The target is a GAF domain-containing protein from Sphingomonadaceae, with the sequence MRKEPFIRATEVWVPTADGRHIDLEGGLYGDLDYFAAVSRGMRFAHGEGLPGRTWKVGHPVVLTDLRNSYFQRGDAAMTEGLSCAVAVPTFVAGRLKSVIVFFCGDDRFRVGALELWSLPAGEEELGLIDGYFGRAESFEIVSRGARFARGAGLPGRVWGSGRPEVVADLGRVDVFLRGDAARQVGINRAVGIPCAPLDEAPWVLTFLSARNSPIAGRFEIWSRDGASGGFRFEQGYCESAADLAATYADVLLPPDTGAIARASATGVPQVVQDLASRGGPVAASAVATGLVSMVAFPIPGGDGFETVLAWFV

The starting minibinder has the sequence MDRDDRFSREELVQLVDLANEYFRALRRGEGPGVLEDLYDQFQDLADRLAARDPDEFALLFYYLFFI

A model of the two together, with the target as the first chain:
Amino acid sequence: MRKEPFIRATEVWVPTADGRHIDLEGGLYGDLDYFAAVSRGMRFAHGEGLPGRTWKVGHPVVLTDLRNSYFQRGDAAMTEGLSCAVAVPTFVAGRLKSVIVFFCGDDRFRVGALELWSLPAGEEELGLIDGYFGRAESFEIVSRGARFARGAGLPGRVWGSGRPEVVADLGRVDVFLRGDAARQVGINRAVGIPCAPLDEAPWVLTFLSARNSPIAGRFEIWSRDGASGGFRFEQGYCESAADLAATYADVLLPPDTGAIARASATGVPQVVQDLASRGGPVAASAVATGLVSMVAFPIPGGDGFETVLAWFV
Amino acid sequence: MDRDDRFSREELVQLVDLANEYFRALRRGEGPGVLEDLYDQFQDLADRLAARDPDEFALLFYYLFFI
Repeated sequence: MRKEPFIRATEVWVPTADGRHIDLEGGLYGDLDYFAAVSRGMRFAHGEGLPGRTWKVGHPVVLTDLRNSYFQRGDAAMTEGLSCAVAVPTFVAGRLKSVIVFFCGDDRFRVGALELWSLPAGEEELGLIDGYFGRAESFEIVSRGARFARGAGLPGRVWGSGRPEVVADLGRVDVFLRGDAARQVGINRAVGIPCAPLDEAPWVLTFLSARNSPIAGRFEIWSRDGASGGFRFEQGYCESAADLAATYADVLLPPDTGAIARASATGVPQVVQDLASRGGPVAASAVATGLVSMVAFPIPGGDGFETVLAWFV
Repeated sequence: MDRDDRFSREELVQLVDLANEYFRALRRGEGPGVLEDLYDQFQDLADRLAARDPDEFALLFYYLFFI
């Protein structure tokens, strides 16, 4: 049986044309049918609920207690075992494009964390603004003290590049401790995601897990090819150990077809409920490894959304 | 005598402060003597924590230095 990923559900909320509400554009709820049913019946005003509050404050927001907060779906979330959420707004030129919400599991046997990094007042290095650490109290303490210069560590590299990063290597581990520590941790997984807040301050969301606990079934990063206008695979990892670089070595996605292209063109995350009903090399690759659904999340850049992060469940 | 079955807050703060100082010194291009002194202080503390709870320390080390 497949291990449950740390990301249990994802929602995409989009502001209405009149600017008065934010509506659910789409979501992946997996087997959380009750939470999905409750969520589809909801709409939020500016400043209301998690999506509306994230819209109002203009930067990412973490909720670590969904039952004792302004979160309006707390009873449904508790019934389904959801324990925390992070909501990430995307602003372009001062206007909200979307709020994406990640719902994460209840900490049973999972060794996962999510973290929001930004510049503390008067500082020049990223520090922890908020996060969810489950029962990893020691990790929370060190994370609250850690600082990352631009270009340093996962948060600093994402800040410096403006692009997402998936697990690349453990290069700094060998400086301090040799392979025994790495073997004890198991296969490590991390994703860093640059955020586009209202005031353009640097914000980085990280997901971390250890002890072979998945964050999602797969992550892929696709980048627009300047010459063709299509998309090429940049990097990723798959829990099935599929060699994505080999799979996609000769793949160029068309510029105007599929969820990755639509995410880039619209600046709004795209949800694909059933990959098996779709064509193209991304759907075929994912289905071949037992993946069912995906979200394509466009990353803002200078002239639009040339990079797209996709994850699969 | 109070026992923390894992790690005290003071030890964890010291560990992260040493890591922060090491990487700042590296970035500033400070000499190998400075880097070795910070590394040795970090490693002495890390060895004591790892001996106390190797599994929890390995997880902590992953998070501290992977990101």

Every structure and ranking here reflects a computed view of the interface, not a laboratory measurement.

The first design makes the binder replacements p.Leu12Lys and p.Tyr63Leu. Leu12, in helix 1, rests against the target's Ser138, Ile141 and Val142, and Tyr63, in helix 3, against its Phe139 and Leu208. The design ranks far lower than the start, which remains the incumbent, or best so far. No reliable binding arrangement is predicted. A charge on a largely nonpolar patch is a plausible cause, though losing the ring may also matter.

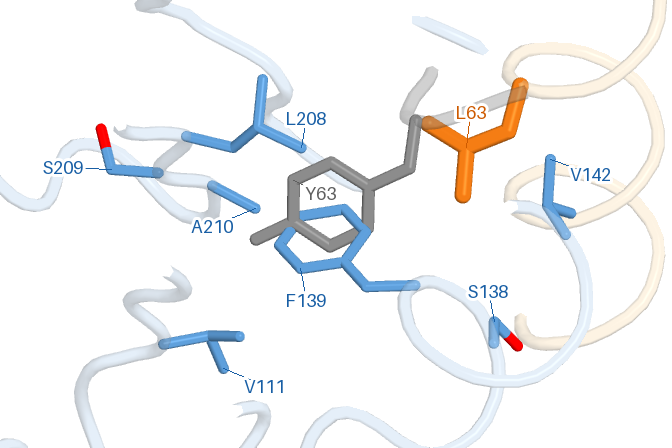
The p.Tyr63Leu site, with the old side chain in gray, the new one in orange, and target residues including Phe139 and Leu208 in blue. In every panel, a dashed line is a polar contact in that particular model; the text counts only contacts that most of the models share.

The next design combines p.Val16Ala and p.Leu60Phe. Val16 in helix 1 touches target Val142, Gly145 and Ala146, while Leu60 in helix 3 meets target Ser138, Phe139 and Val142. It ranks far lower, and the binder cannot be placed with confidence. Shrinking one side chain and enlarging another may spoil their shared fit around Val142.

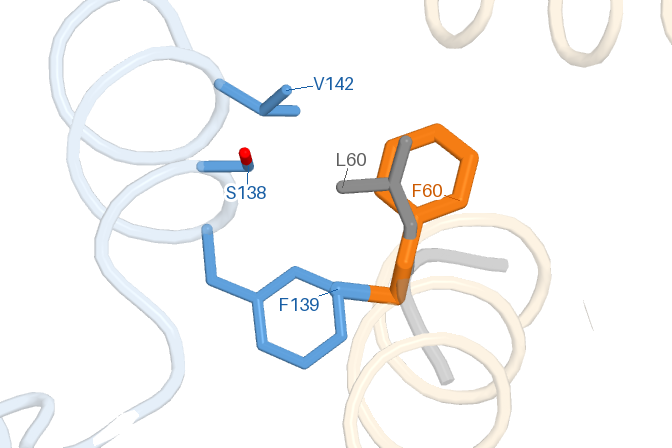
The p.Leu60Phe replacement beside target Ser138, Phe139 and Val142.

With p.Arg24His and p.Phe66Trp, the residues replaced are a helix 1 arginine salt-bridged to target Glu125 and a helix 3 phenylalanine lying against target Val167, Leu170 and Ala190. This pair ranks lower. His24 only grazes Glu125, Trp66 finds no lasting partner, and binder Phe61 loses target Val173. Either the missing charge pair or the lost packing could be responsible.

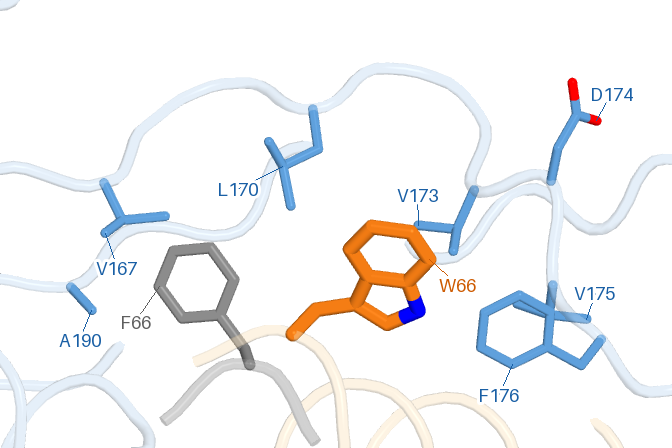
The p.Phe66Trp site with target residues including Val167, Leu170 and Ala190.

Another design carries p.Leu12Ala and p.Phe61Lys. Leu12 covers the target patch around Ile141, and Phe61 in helix 3 contacts target Val173, Phe176 and Leu177. The result ranks far lower, with no dependable model of the complex. Both replacements take away hydrophobic surface, a likely cost that cannot be divided between them.

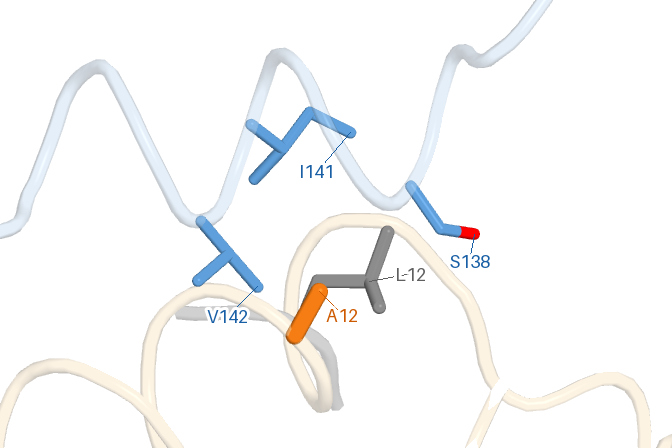
The p.Leu12Ala replacement facing target Ser138, Ile141 and Val142.

Next come p.Ala58Tyr and p.Ile67Phe. Ala58 in helix 3 touches target Gln184, and the C-terminal Ile67 sits among target Phe148, Leu154, Pro155 and Leu208. The design ranks higher and becomes the incumbent, so both replacements carry forward. Tyr58 reaches target Leu177 and Ala181 and hydrogen-bonds to Arg178. Phe67 lies against target Leu154, Pro155, Ala190, Thr206 and Leu208, with backbone hydrogen bonds to Leu154 and Arg157. The larger rings probably fill this nonpolar surface better, but the whole binder also shifts, and neither can be credited alone.

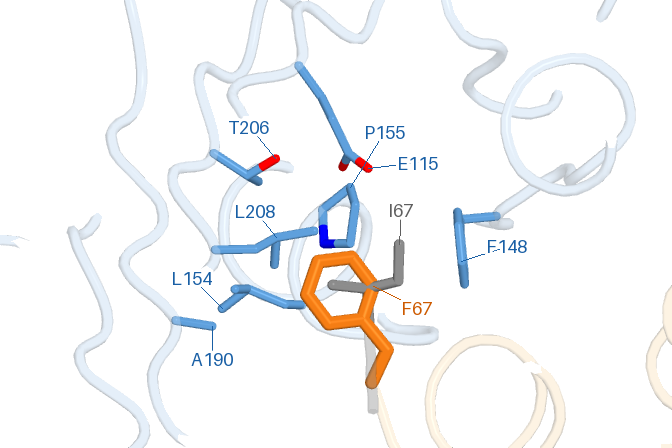
The p.Ile67Phe site amid target residues including Phe148, Leu154, Pro155 and Leu208.

On this background, p.Arg24Lys accompanies p.Tyr62Phe. Arg24 pairs with target Glu125 while lying near the like-charged Arg147, and Tyr62 in helix 3 now contacts target Leu170 and Val185. The design ranks far lower. Lys24 hardly reaches Glu125, and Phe62 settles against target Leu170, Ile187 and Leu208. The binder moves, losing hydrogen bonds from its Glu56 and Tyr63 to target Ser138 and Ser143, respectively. Even conservative replacements can apparently disturb contacts well beyond their own sites.

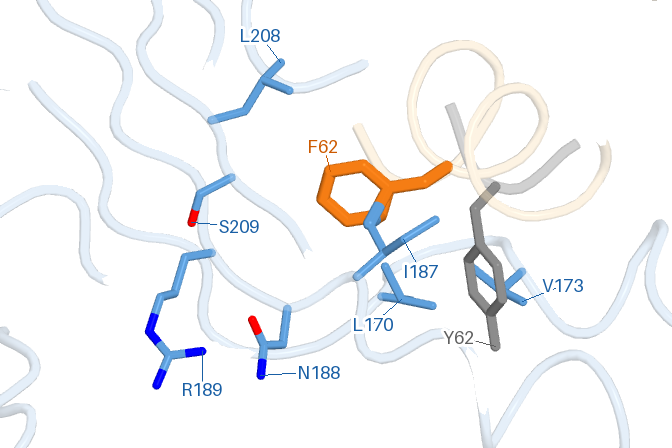
The p.Tyr62Phe replacement near target Leu170, Ile187 and Leu208.

Helix 3 then receives p.Leu59Phe and p.Tyr63Arg. Leu59 touches target Ile187, while Tyr63 hydrogen-bonds to target Glu115 and Ser143 and leans on Phe139, Val142 and Leu208. Ranking higher, this design takes over as the incumbent with both replacements. Phe59 meets target Phe139 and Ala210. Arg63 forms a salt bridge with target Glu115, keeps the bond to Ser143 and lies along Trp117 and Phe139. In binder helix 2, Asp40 and Gln43 also engage target Arg178. Aromatic packing, the new charge pairs or both could underlie the gain.

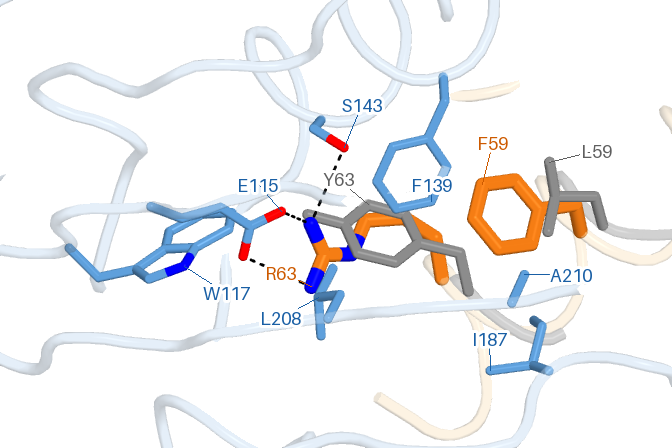
The p.Tyr63Arg and p.Leu59Phe sites with target residues including Glu115, Trp117, Phe139 and Ala210.

The following design introduces p.Asp5Met, at a loop position with no stable target contact, and p.Tyr62Trp, where the tyrosine now touches target Val173 and Val185. It ranks about level with the incumbent and is not kept. Met5 reaches target Glu137 and Trp62 contacts Leu170 and Val185, but binder Asp40 and Gln43 release target Arg178. Position 62 seems to accommodate a larger ring, with gains and losses perhaps cancelling.

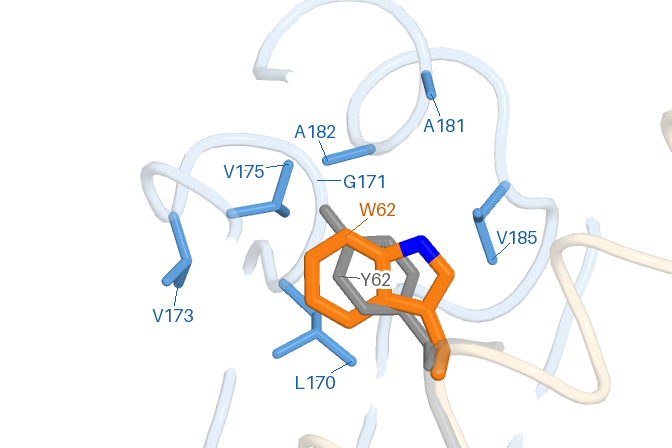
The p.Tyr62Trp replacement beside target Leu170, Val173 and Val185.

In the design with p.Pro32Glu and p.Arg63Tyr, the helix 2 proline has no regular target partner, whereas the arginine bridges to target Glu115. The ranking is essentially unchanged, and the incumbent stays. The restored Tyr63 hydrogen-bonds to target Glu115 and Ser143 and covers Phe139, so either side chain appears to suit this partly polar site. This points to Phe59 as the main source of the earlier gain, provided that Glu32, which makes no lasting contact, is neutral.

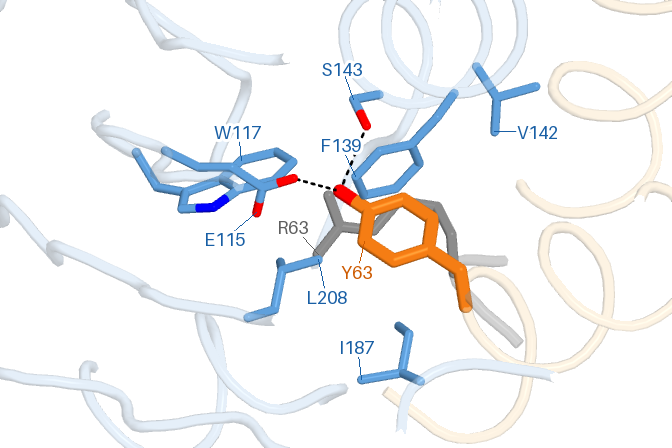
The p.Arg63Tyr site with target residues including Glu115, Phe139 and Ser143.

The replacements p.Arg3Lys and p.Leu64Phe alter a loop residue that brushes target Glu137 and a helix 3 residue resting on target Val142. Together they rank lower. Lys3 has no persistent contact, while Phe64 still touches Val142. The ring may be too bulky for its place, but the contacts do not clearly explain the decline.

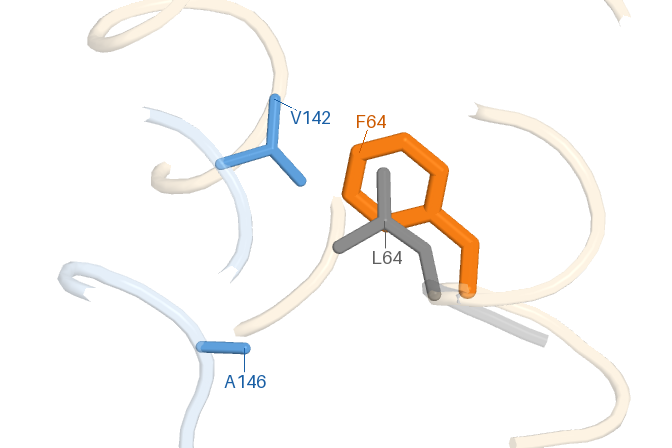
The p.Leu64Phe replacement next to target Val142 and Ala146.

A further design joins p.Phe7Tyr to p.Phe59Ile. Phe7, in the N-terminal loop, skims target Ser138, and Phe59 sits against target Phe139 and Ala210. It ranks far lower than the incumbent. Tyr7 remains marginal, but Ile59 contacts target Val185 and Arg211 instead, and binder Asp40 and Gln43 lose target Arg178. Position 59 is the likelier cause: like the original leucine, isoleucine lacks the ring contact with Phe139.

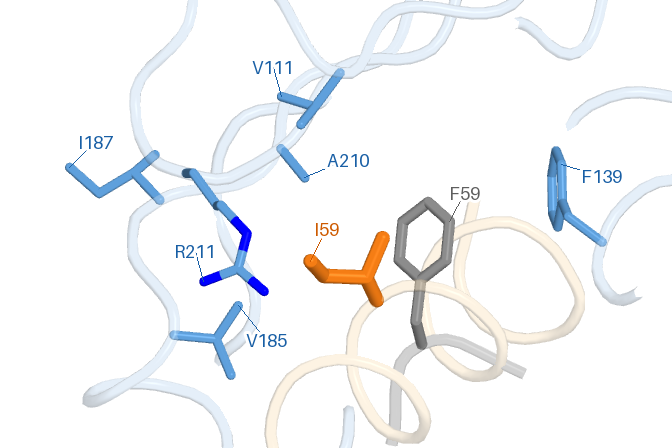
The p.Phe59Ile site among target Phe139, Val185, Ala210 and Arg211.

The pair p.Arg3Ile and p.Arg24Lys changes one arginine that lightly touches target Glu137 and another that forms a salt bridge with target Glu125. This design ranks far lower. Ile3 holds no contact, Lys24 retains only a faint one with Glu125, and binder Asp5 comes close to the similarly charged Glu137. The lost bridge and the new repulsion may both contribute.

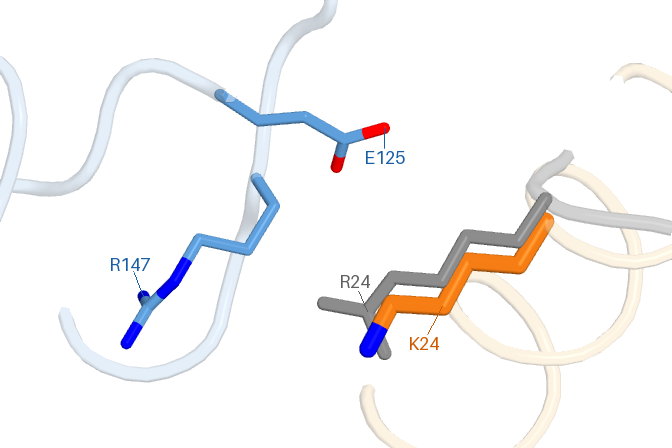
The p.Arg24Lys replacement with target Glu125 and Arg147.

The same p.Arg24Lys, opposite target Glu125, is then combined with p.Phe67Leu, where the ring now lies among target Phe139, Leu170, Ile187 and Leu208. The design ranks on a par with the incumbent, which is retained. Lys24 has no stable partner, and Leu67 makes only glancing contacts, including target Leu154 and Leu208. The contacts do not explain this tolerance, which suggests that neither the Arg24 bridge nor the terminal ring is indispensable in every setting.

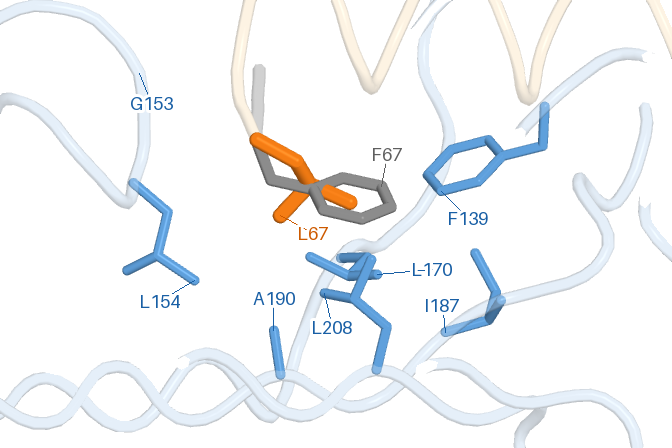
The p.Phe67Leu site with target residues including Phe139, Leu154, Ile187 and Leu208.

In helix 1, p.Arg24Tyr and p.Arg27Thr replace the arginines that pair with target Glu125, of which Arg27 also touches target Ala149. The outcome is a far lower ranking. Tyr24 merely brushes Glu125, as Thr27 does Ala149, and binder Asp40 loses its bridge to target Arg178. Leaving Glu125 without either positive partner is a plausible reason.

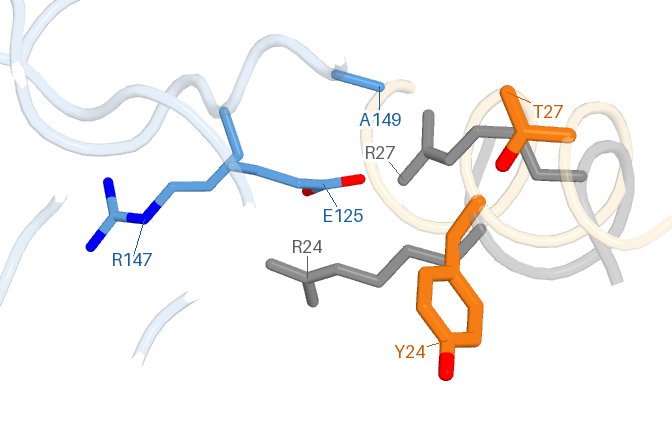
The p.Arg24Tyr and p.Arg27Thr replacements facing target Glu125, Arg147 and Ala149.

Another helix 1 design contains p.Leu12Gln and p.Arg27His. Leu12 contacts target Ser138, Ile141 and Val142, and Arg27 engages target Glu125 and Ala149. It ranks far lower and yields no trustworthy placement. Every design that replaces Leu12 behaves this way, suggesting a need for hydrophobic bulk there, although each also carries a second replacement.

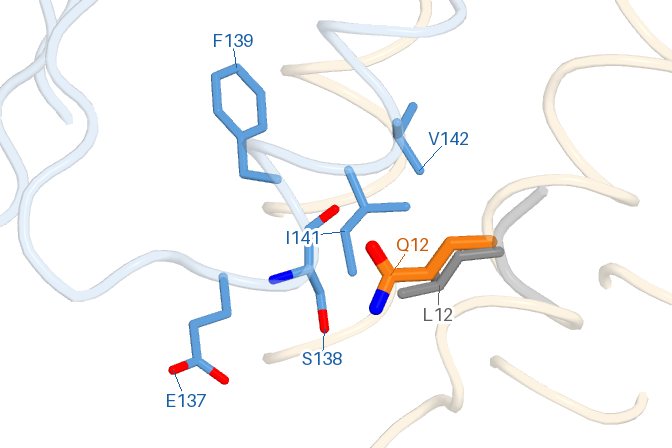
The p.Leu12Gln variant laid onto the earlier design's pose, beside target Ser138, Ile141 and Val142.

With p.Phe7Thr and p.Tyr58Glu, the rings removed are one that just reaches target Ser138 and one that spans target Leu177, Arg183 and Val185. The design ranks far lower. Thr7 has no lasting contact, Glu58 keeps only Val185, and the bridge from binder Asp40 to target Arg178 disappears. Glutamate probably cannot supply the broad packing face of tyrosine, though a contribution from position 7 is not excluded.

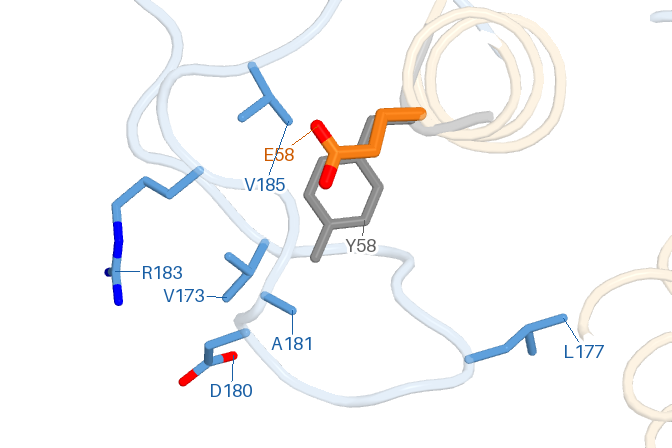
The p.Tyr58Glu site with target residues including Leu177, Arg183 and Val185.

The best design overall carries p.Ala58Tyr, p.Leu59Phe, p.Tyr63Arg and p.Ile67Phe. It ranks far higher than the start, has a confidently predicted interface, and has the sequence MDRDDRFSREELVQLVDLANEYFRALRRGEGPGVLEDLYDQFQDLADRLAARDPDEFYFLFYRLFFF

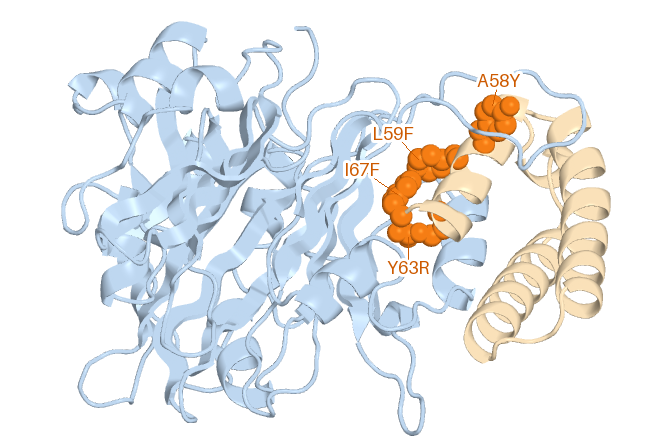
The whole final complex, with the target in pale blue, the binder in pale orange and the side chains that differ from the start as orange spheres.

The predictions favor a binder with a hydrophobic center bordered by complementary charges. Binder Leu12, Val16, Leu60 and Leu64 surround target Val142, and aliphatic side chains of these sizes appear to suit that surface. Aromatic residues are favored at binder position 58, against target Leu177 and Val185, and at position 59, against target Phe139. Binder position 63 accepts arginine or tyrosine, both able to pack while bonding to target Glu115 and Ser143. In the combinations tried, position 62 tolerates tyrosine or tryptophan, and position 67 phenylalanine or leucine. At the edges, binder Arg24 and Arg27 pair with target Glu125, binder Asp40, Asp44 and Asp47 pair with target Arg178, and binder Asn20 hydrogen-bonds to the target backbone at Gly145 and Arg147.

Although paired replacements limit what can be assigned to any one position, the predictions argue against small or polar residues at binder position 12, charges in place of the rings at 58 and 61, extra bulk at 60, 64 and 66, loss of the ring at 59, and removal of both positive partners of target Glu125.